# Shaping a minibinder for an ABM domain protein

The target is an ABM domain-containing protein from Gammaproteobacteria, and the sequence used may be just one domain of it.

Target sequence: MELNTDSGHVTVIIDVSFTESPEVVTAFIRDEQTPFIVNQGGDQLERFEWYLDEDSQSGTLIEAFHSPAAWEILADKVLGSPVNIRFGELFTINNFTVLGALTPKLNEKLQAMNPQIKSYVGGAC

The site combines helices, a short loop and parts of nearby strands. Facing it is a 92-residue minibinder built around four helices.

Starting binder: SPPASARELRRRRMRRNMIRLTREQLKMLRKMRELIREAEEGGDEEDENVLAFLAYLMGGLPANQASFFQFNREDIERMIESAEEELAELEA

A model of the two together, with the target as the first chain:
């Protein structure tokens, strides 16, 4: 593991709730969304991981990119896809966190999501 | 790892799924393009049908009412061309 004093990486953390059964949302995540997003993300996407708490019917999606441009590229590729549309049908976003580097333009656009934004200050990965 | 024949079957299923998903995506992007054209003809850059359809296409993910990252006609054309190229590669 190497110390990293400067990072262009972006991590997006999305907390959600859902009302459909855990079986329905798990099938969507495993069989439809994850395969599509990973295929479209290619080298732009470093991490795409889901965690669910079935008892509370809540979840967390973690997406990581090596740059804000990588995030924008993936967003452009998935706009209008059935997996994006289905995500909106199954989940309610309760919290949206962005960690890392953002351009001023991207920061401005994200404000509509009422995000928690935090800048990188150091670490190792 | 699964045997080579199982891996090939999984790859073929993935390819078929990607073709289906990309075709559906193109349909939605072309609808968005038409809505943008109609709004421009009506002179309303804040057309509520355009904003509502964009919110639908985003699935509630990070988009503002104005656009997904300064979304305009040139952006939608680029996205359509990219999806058409992807589909052509998948079907080749």
């Amino acid at each position: 593991m190497e110390l990293n004093t400067d990072s262009g990486h972006v991590t997006v953390i999305i907390d959600v709730s859902f009302t459909e059964s855990p079986e329905v949302v798990t099938a969507f995540i495993r069989d439809e969304q994850t395969p599509f997003i990973v295929n479209q993300g290619g080298d732009q996407l470093e991490r795409f991981e889901w965690y669910l708490d079935e008892d509370s019917q809540s979840g967390t999606l973690i997406e990581a990119f090596h740059s804000p441009a990588a995030w924008e590229i993936l967003a452009d590729k998935v706009l209008g896809s059935p997996v994006n549309i289905r995500f909106g049908e199954l989940f309610t976003i309760n919290n949206f966190t962005v960690l890392g580097a953002l351009t001023p333009k991207l920061n401005e656009k994200l404000q509509a999501m009422n995000p928690q934004i935090k800048s990188y200050v150091g670490g190792a990965c | 790892s699964p045997p080579a024949s199982a891996r090939e079957l999984r790859r073929r299923r993935m390819r078929r799924n990607m073709i289906r998903l990309t075709r559906e995506q193109l349909k939605m992007l072309r609808k968005m393009r038409e809505l943008i054209r109609e709004a421009e003809e009506g002179g309303d850059e804040e057309d509520e049908n355009v904003l509502a359809f964009l919110a639908y296409l985003m699935g509630g993910l990070p988009a503002n009412q104005a656009s997904f990252f300064q979304f305009n006609r040139e952006d939608i054309e680029r996205m359509i061309e990219s999806a058409e190229e992807e589909l052509a590669e998948l079907e080749a």

Every structure here is computed, and every verdict on binding rests on a prediction of interface quality, not on a measurement.

Initially, the binder's first two helices meet the target's Leu79–Ser81 loop, with helix 1 extending to target Phe36. Helix 3 reaches target Phe96 and Met113, and helix 4 lies against target Asp76. Each round mutates the best design so far, called the reference, and is judged against it.

## Where helices 2 and 3 face the target

Round 1. What happens when the binder's Tyr56 goes to Met and Phe68 to Arg?

Prediction: The pair impairs binding. In the reference, Tyr56 in helix 2 rests on target Ile85, while Phe68 in helix 3 has no stable partner. The variant cannot be placed reliably, so its contacts are unknown. Replacing a flat ring with a flexible chain may weaken the packing, but the new charge could also be responsible.

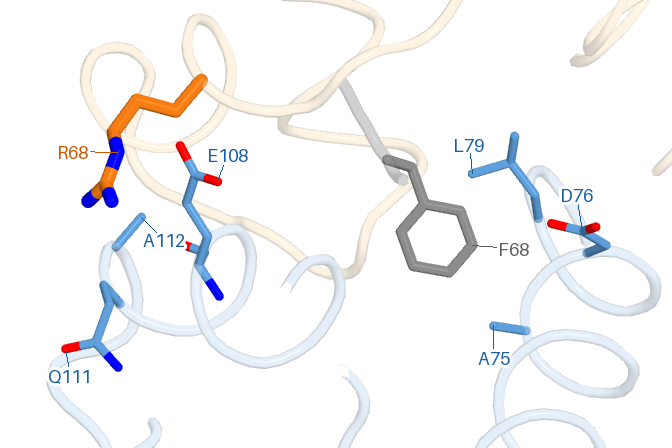
Phe68 to Arg near target Ala75, Asp76, Glu108 and Ala112, with the old side chain gray, the new one orange and target residues blue. Dashes in these pictures mark polar contacts in a single prediction; the description keeps to bonds found in a majority of the models.

Round 2. How does the binder fare with Tyr56 to Phe and Phe68 to His?

Prediction: Binding is again predicted to be impaired, with no dependable pose. Phe keeps the ring that meets target Ile85 and drops only the hydroxyl, while His makes position 68 more polar. Even a conservative pair can be costly, though neither mutation can be singled out.

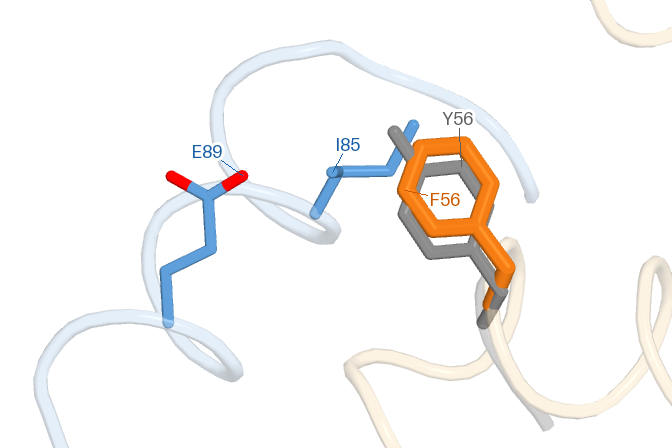
Tyr56 to Phe beside target Ile85 and Glu89.

## Along helix 1

Round 3. What does the binder's Leu29 to Arg do?

Prediction: This single mutation impairs binding. Leu29 packs against target Leu79, and with Arg the model finds no convincing arrangement. A charged group is probably a poor partner for that hydrocarbon side chain.

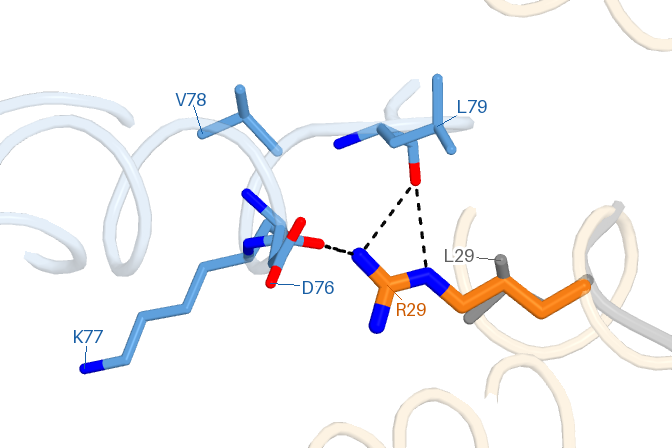
Leu29 to Arg near target residues Asp76 to Leu79.

Round 4. What follows from the binder mutations Met18 to Phe, Leu21 to Phe and Tyr56 to Val?

Prediction: Together they greatly impair binding. In the reference, Met18 lies against target Phe36, Asn39 and Gln40, and Leu21 against target Phe36 and Pro82. The variant's placement is uncertain. Rigid rings may crowd this patch, and Val may be too short to reach target Ile85.

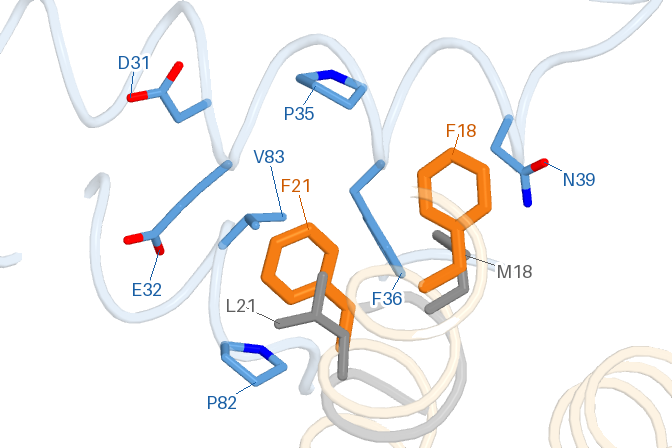
Met18 to Phe and Leu21 to Phe near target Pro35, Phe36, Asn39 and Pro82.

Round 5. What about Leu21 to His with Gln25 to Asn in the binder?

Prediction: A large impairment of binding results, and no pose is trustworthy. Gln25 hydrogen-bonds to the backbone of target Lys77 and Leu79 and leans on target Gly80 and Ser81. Asn has the same amide on a shorter stem, so it may fall short. His also brings polarity to Leu21's nonpolar patch.

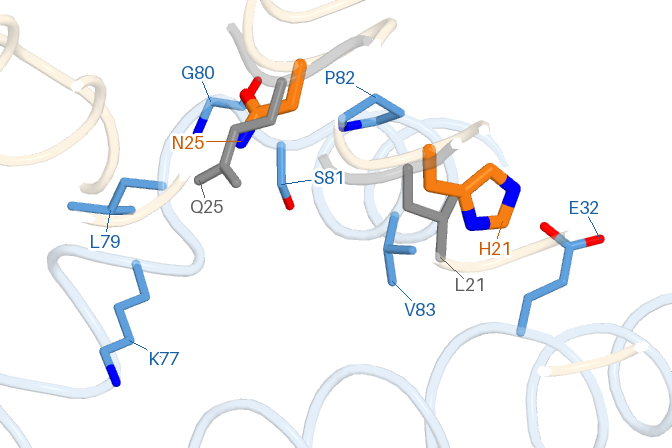
Gln25 to Asn and Leu21 to His near target Lys77, Leu79, Gly80 and Pro82.

## Around helices 3 and 4 and the target loop

Round 6. How do the binder's Phe68 to Ala and Phe69 to Leu affect the complex?

Prediction: They improve binding, and this variant becomes the reference. Position 68 has no steady contact before or after, and Leu69 gives up Phe69's packing on target Lys109. Elsewhere, binder Glu86 gains a hydrogen bond to target Gln40. The local contacts do not explain the gain; perhaps smaller side chains let the binder settle differently.

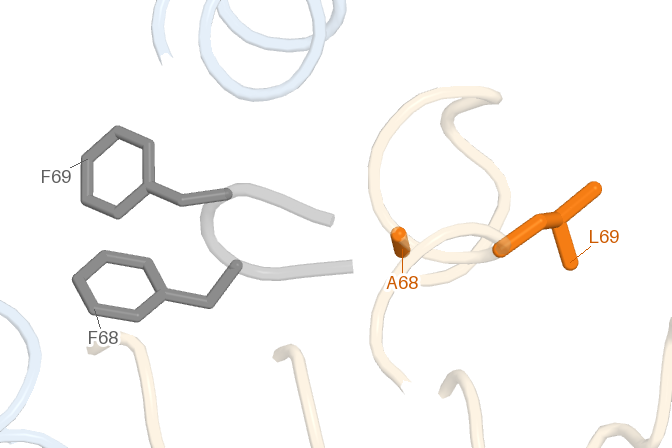
Phe69 to Leu and Phe68 to Ala, with no target residue near enough to be drawn.

Round 7. What comes of Tyr56 to Pro, Gln65 to Leu and Asp75 to Trp in the binder?

Prediction: The trio is predicted to impair binding severely, leaving the pose unresolved. In the reference, Tyr56 meets target Ile85, Gln65 meets target Ala112, and Asp75 in helix 4 has no regular partner. Proline lacks the backbone NH that a helix needs, making it a plausible culprit, though it is not tested alone.

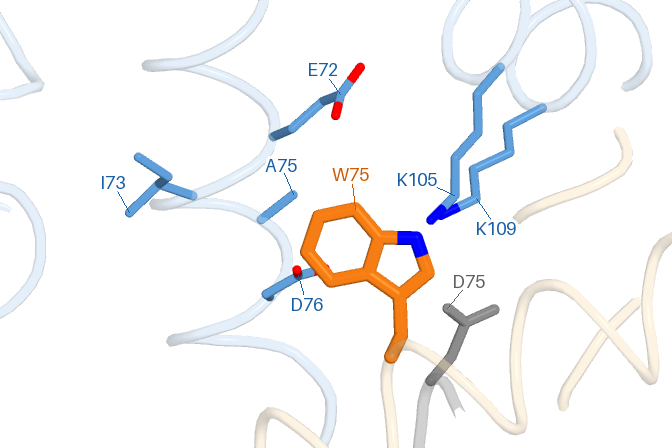
Asp75 to Trp near target Glu72, Asp76, Lys105 and Lys109.

Round 8. Where do the binder's Met28 to Phe and Arg78 to Asn lead?

Prediction: Binding is strongly impaired. Met28 in helix 1 covers target Gly80 and Ile85. Arg78 in helix 4 forms a salt bridge with target Asp76, although it also sits near the like-charged target Lys105. The variant has no reliable pose. Neutral Asn cannot form that bridge, and Phe may fit less readily than pliable Met.

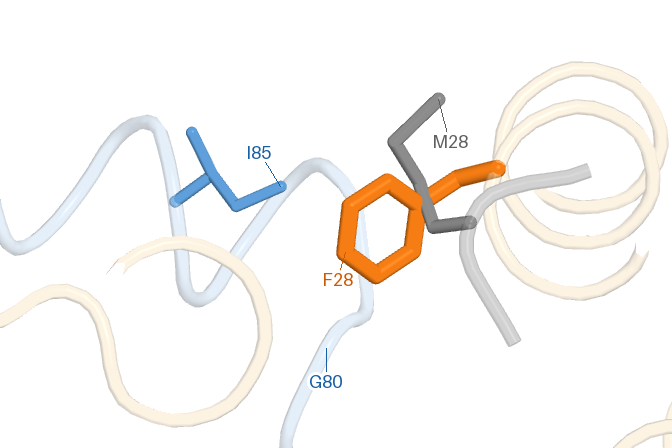
Met28 to Phe beside target Gly80 and Ile85.

Round 9. What is the effect of Tyr56 to Trp and Leu57 to Asp in the binder's helix 2?

Prediction: These mutations impair binding by a wide margin, and the model cannot settle on a complex. Leu57 packs on target Leu79 and Gly80, and its backbone hydrogen-bonds to that of Gly80. Burying a carboxylate there would probably be costly, while Trp adds bulk beside target Ile85.

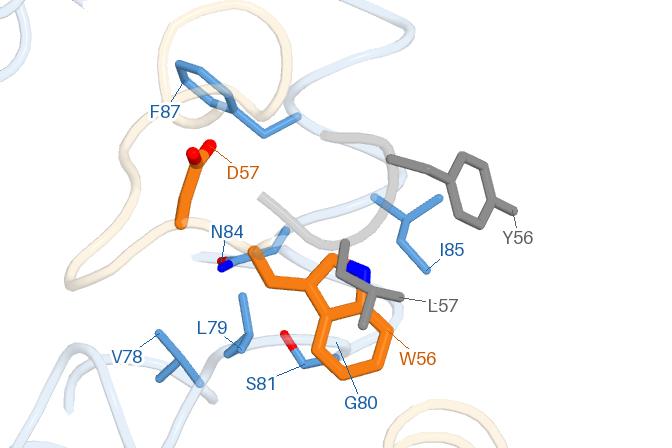
Leu57 to Asp and Tyr56 to Trp near target Leu79, Gly80 and Ile85.

Round 10. How does the binder respond to Leu54 to Ile, Phe71 to Gln and Asp75 to Glu?

Prediction: The set heavily impairs binding, with no credible placement. In the reference, Leu54 only grazes target Leu79, Phe71 in the loop after helix 3 packs against it, and Asp75 makes no lasting contact. The polar Gln may matter most, since it removes a ring from the nonpolar cover around target Leu79.

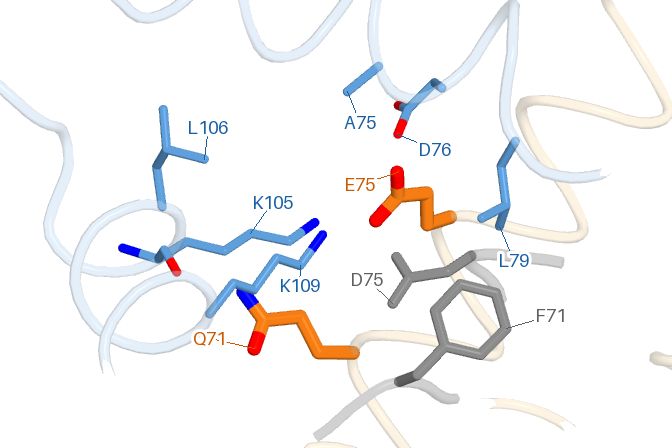
Phe71 to Gln and Asp75 to Glu near target Asp76, Leu79, Lys105 and Lys109.

## The flanks of helices 1 and 4

Round 11. What do the binder's Asn17 to Leu, Lys27 to Glu and Glu86 to Asp bring?

Prediction: The combination improves binding, and all three mutations enter the reference. Asn17 has no steady partner, whereas Leu17 packs on target Pro35. Binder Met14 and Met18 join it there, and binder Arg20 gains a salt bridge with target Glu32. Position 27 stays out of steady contact, and Asp86 merely brushes target Gln40, where Glu86 makes a hydrogen bond. Wider nonpolar contact with the proline ring is a likely explanation, but no mutation is isolated.

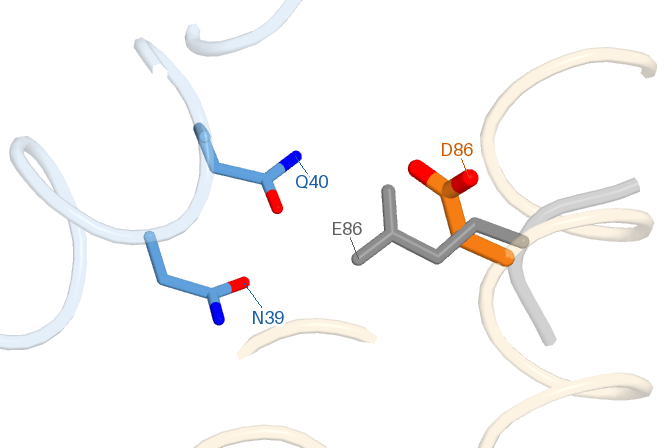
Glu86 to Asp beside target Asn39 and Gln40.

## Helix 2 at the target loop

Round 12. What does the binder's Leu57 to Ser do alone?

Prediction: It sharply impairs binding, and the pose becomes uncertain. Ser could in principle keep the backbone hydrogen bond to target Gly80, but it is too small and polar to replace Leu's packing on target Leu79 and Gly80. The side chain itself therefore seems important.

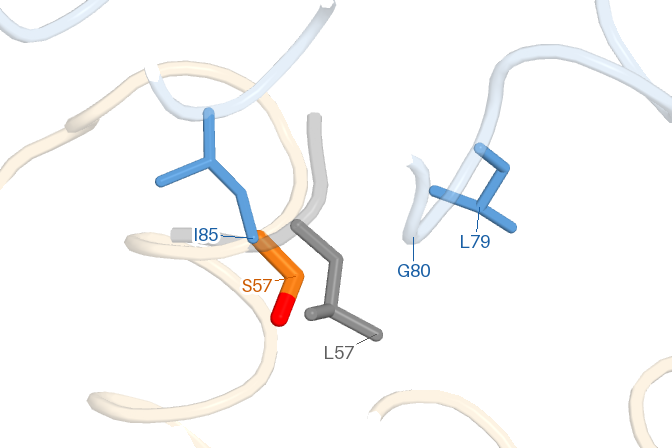
Leu57 to Ser beside target Leu79, Gly80 and Ile85.

Round 13. And what of the binder's neighboring Met58 to Ala?

Prediction: This mutation is predicted to improve binding and is carried forward. Met58 only skims target Leu79, and Ala58 lightly touches both Leu79 and Asn84. Binder Leu61 moves from target Ile93 and Met113 to Asn84 and Phe87, binder Pro62 gains packing on target Phe96, and binder Gln70 loses a hydrogen bond to target Glu108. Trimming a little-used side chain may let the following loop sit better.

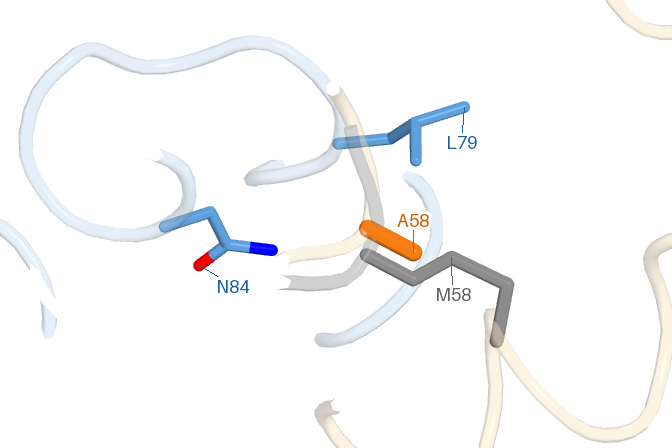
Met58 to Ala near target Leu79 and Asn84.

Round 14. How does the updated binder take Leu57 to Ser together with Asn64 to Glu?

Prediction: Binding is greatly impaired, and no pose can be trusted. Besides Leu57's contacts with the target loop, the pair puts at risk those of Asn64, which sits in helix 3 against target Ala75 and Leu79. A negative charge may suit that nonpolar spot poorly, but Ser57 could account for the result.

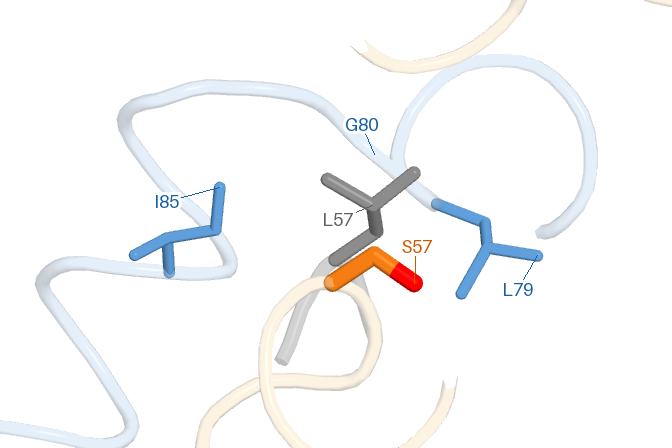
Leu57 to Ser near target Leu79, Gly80 and Ile85.

Round 15. What if Leu57 to Ser is the only mutation in this same reference?

Prediction: It is enough to impair binding severely, again without a reliable pose. Leu57's packing on target Leu79 and Gly80 appears necessary whether Met or Ala follows it. The previous round thus says little about Glu64.

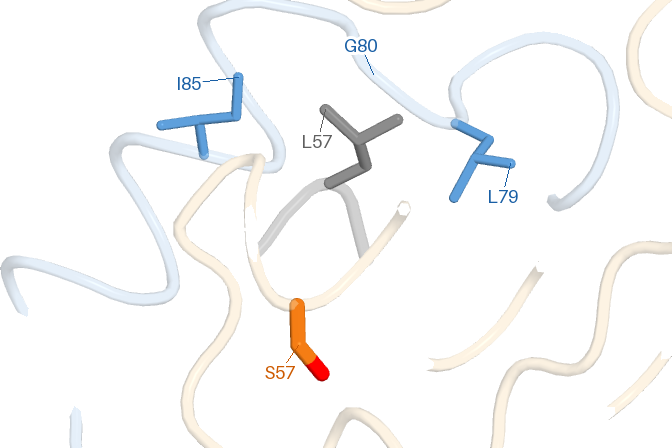
Leu57 to Ser, shown with target Leu79, Gly80 and Ile85.

## The loop before helix 3 and its surroundings

Round 16. What results from Arg20 to Ile, Leu57 to Phe and Leu61 to Ile in the binder?

Prediction: The three markedly impair binding. Ile20 loses the salt bridge to target Glu32, and Ile61 leaves target Asn84 and Phe87 for Met113. Phe57 keeps Leu's packing and backbone hydrogen bond, but the pose shifts: binder Met18, Met28 and Leu54 lose their packing on target Pro35, Gly80 and Leu79, respectively. Binder Arg78 also nears the like-charged target Lys105. New contacts, from binder Ala58 to target Asn84 and binder Ala68 to target Ala112, apparently do not compensate.

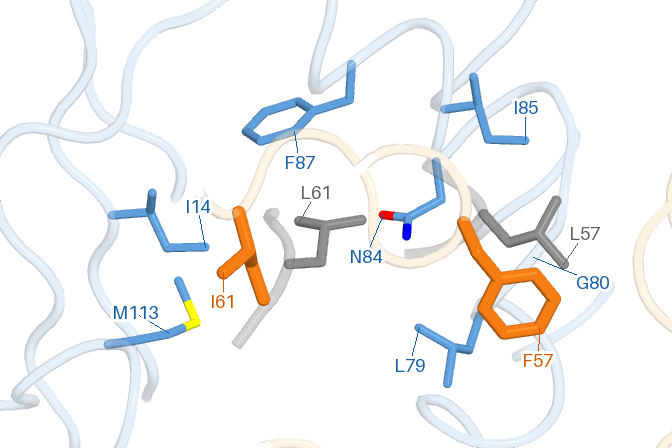
Leu57 to Phe and Leu61 to Ile among target Leu79, Gly80, Asn84, Phe87 and Met113.

Round 17. How do the binder's Met18 to Leu, Leu61 to Ile and Ser82 to Glu play out?

Prediction: They impair binding. Leu18 keeps target Phe36 and Asn39 but loses Pro35, and position 82 scarcely touches target Lys77 either way. Ile61 again trades target Asn84 and Phe87 for Met113. Binder Pro62, Ala63 and Asn64 lose packing on target Phe96, Trp71 and Ala75, respectively. Ile branches closer to the backbone than Leu and may unseat this stretch, although it is never tried alone.

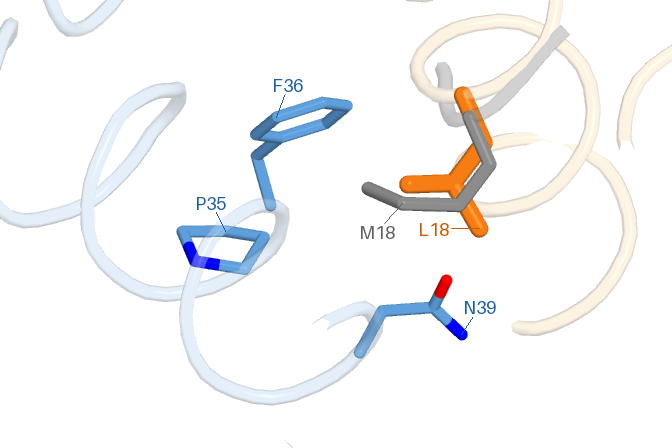
Met18 to Leu beside target Pro35, Phe36 and Asn39.

## The whole interface

The best design is the reference from round 13, carrying Asn17 to Leu, Lys27 to Glu, Met58 to Ala, Phe68 to Ala, Phe69 to Leu and Glu86 to Asp. It is predicted to bind far better than the start, with a confidently modelled interface in which Asp86 does hydrogen-bond to target Gln40.

Final binder: SPPASARELRRRRMRRLMIRLTREQLEMLRKMRELIREAEEGGDEEDENVLAFLAYLAGGLPANQASALQFNREDIERMIESAEEDLAELEA

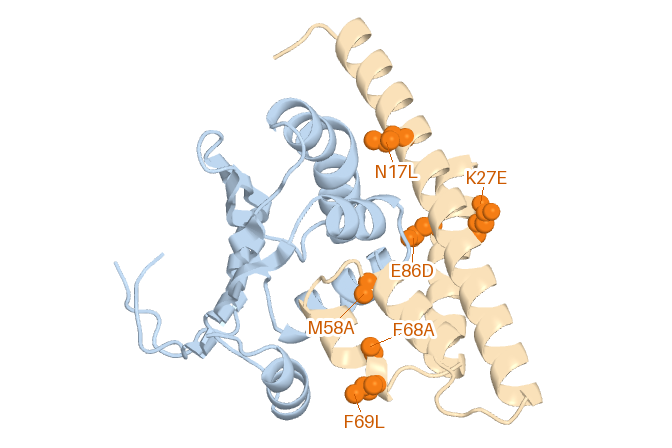
The final complex, with the target pale blue, the binder pale orange and side chains that differ from the start as orange spheres.

The predictions favor a nonpolar enclosure around target Leu79 and Gly80. Binder Leu29 and Leu57 have the clearest support, from single mutations, with Met28, Leu54 and Phe71 alongside and Tyr56 on target Ile85. A small Ala is favored at binder position 58, with Leu61 on target Asn84 and Phe87, and Pro62 among target Ile14, Trp71, Phe96 and Met113.

Evidence from combined mutations favors nonpolar, nonaromatic side chains at binder positions 17, 18 and 21 for the target's Pro35 and Phe36 patch, and side chains smaller than Phe at 68 and 69. It also supports keeping binder Gln25 to reach the target loop's backbone, and binder Arg20 and Arg78 opposite target Glu32 and Asp76.

Above all, the predictions argue against charged or small polar replacements for the leucines that cover target Leu79. More tentatively, they discourage extra rings in helix 1, replacing binder Tyr56, and Ile at binder position 61.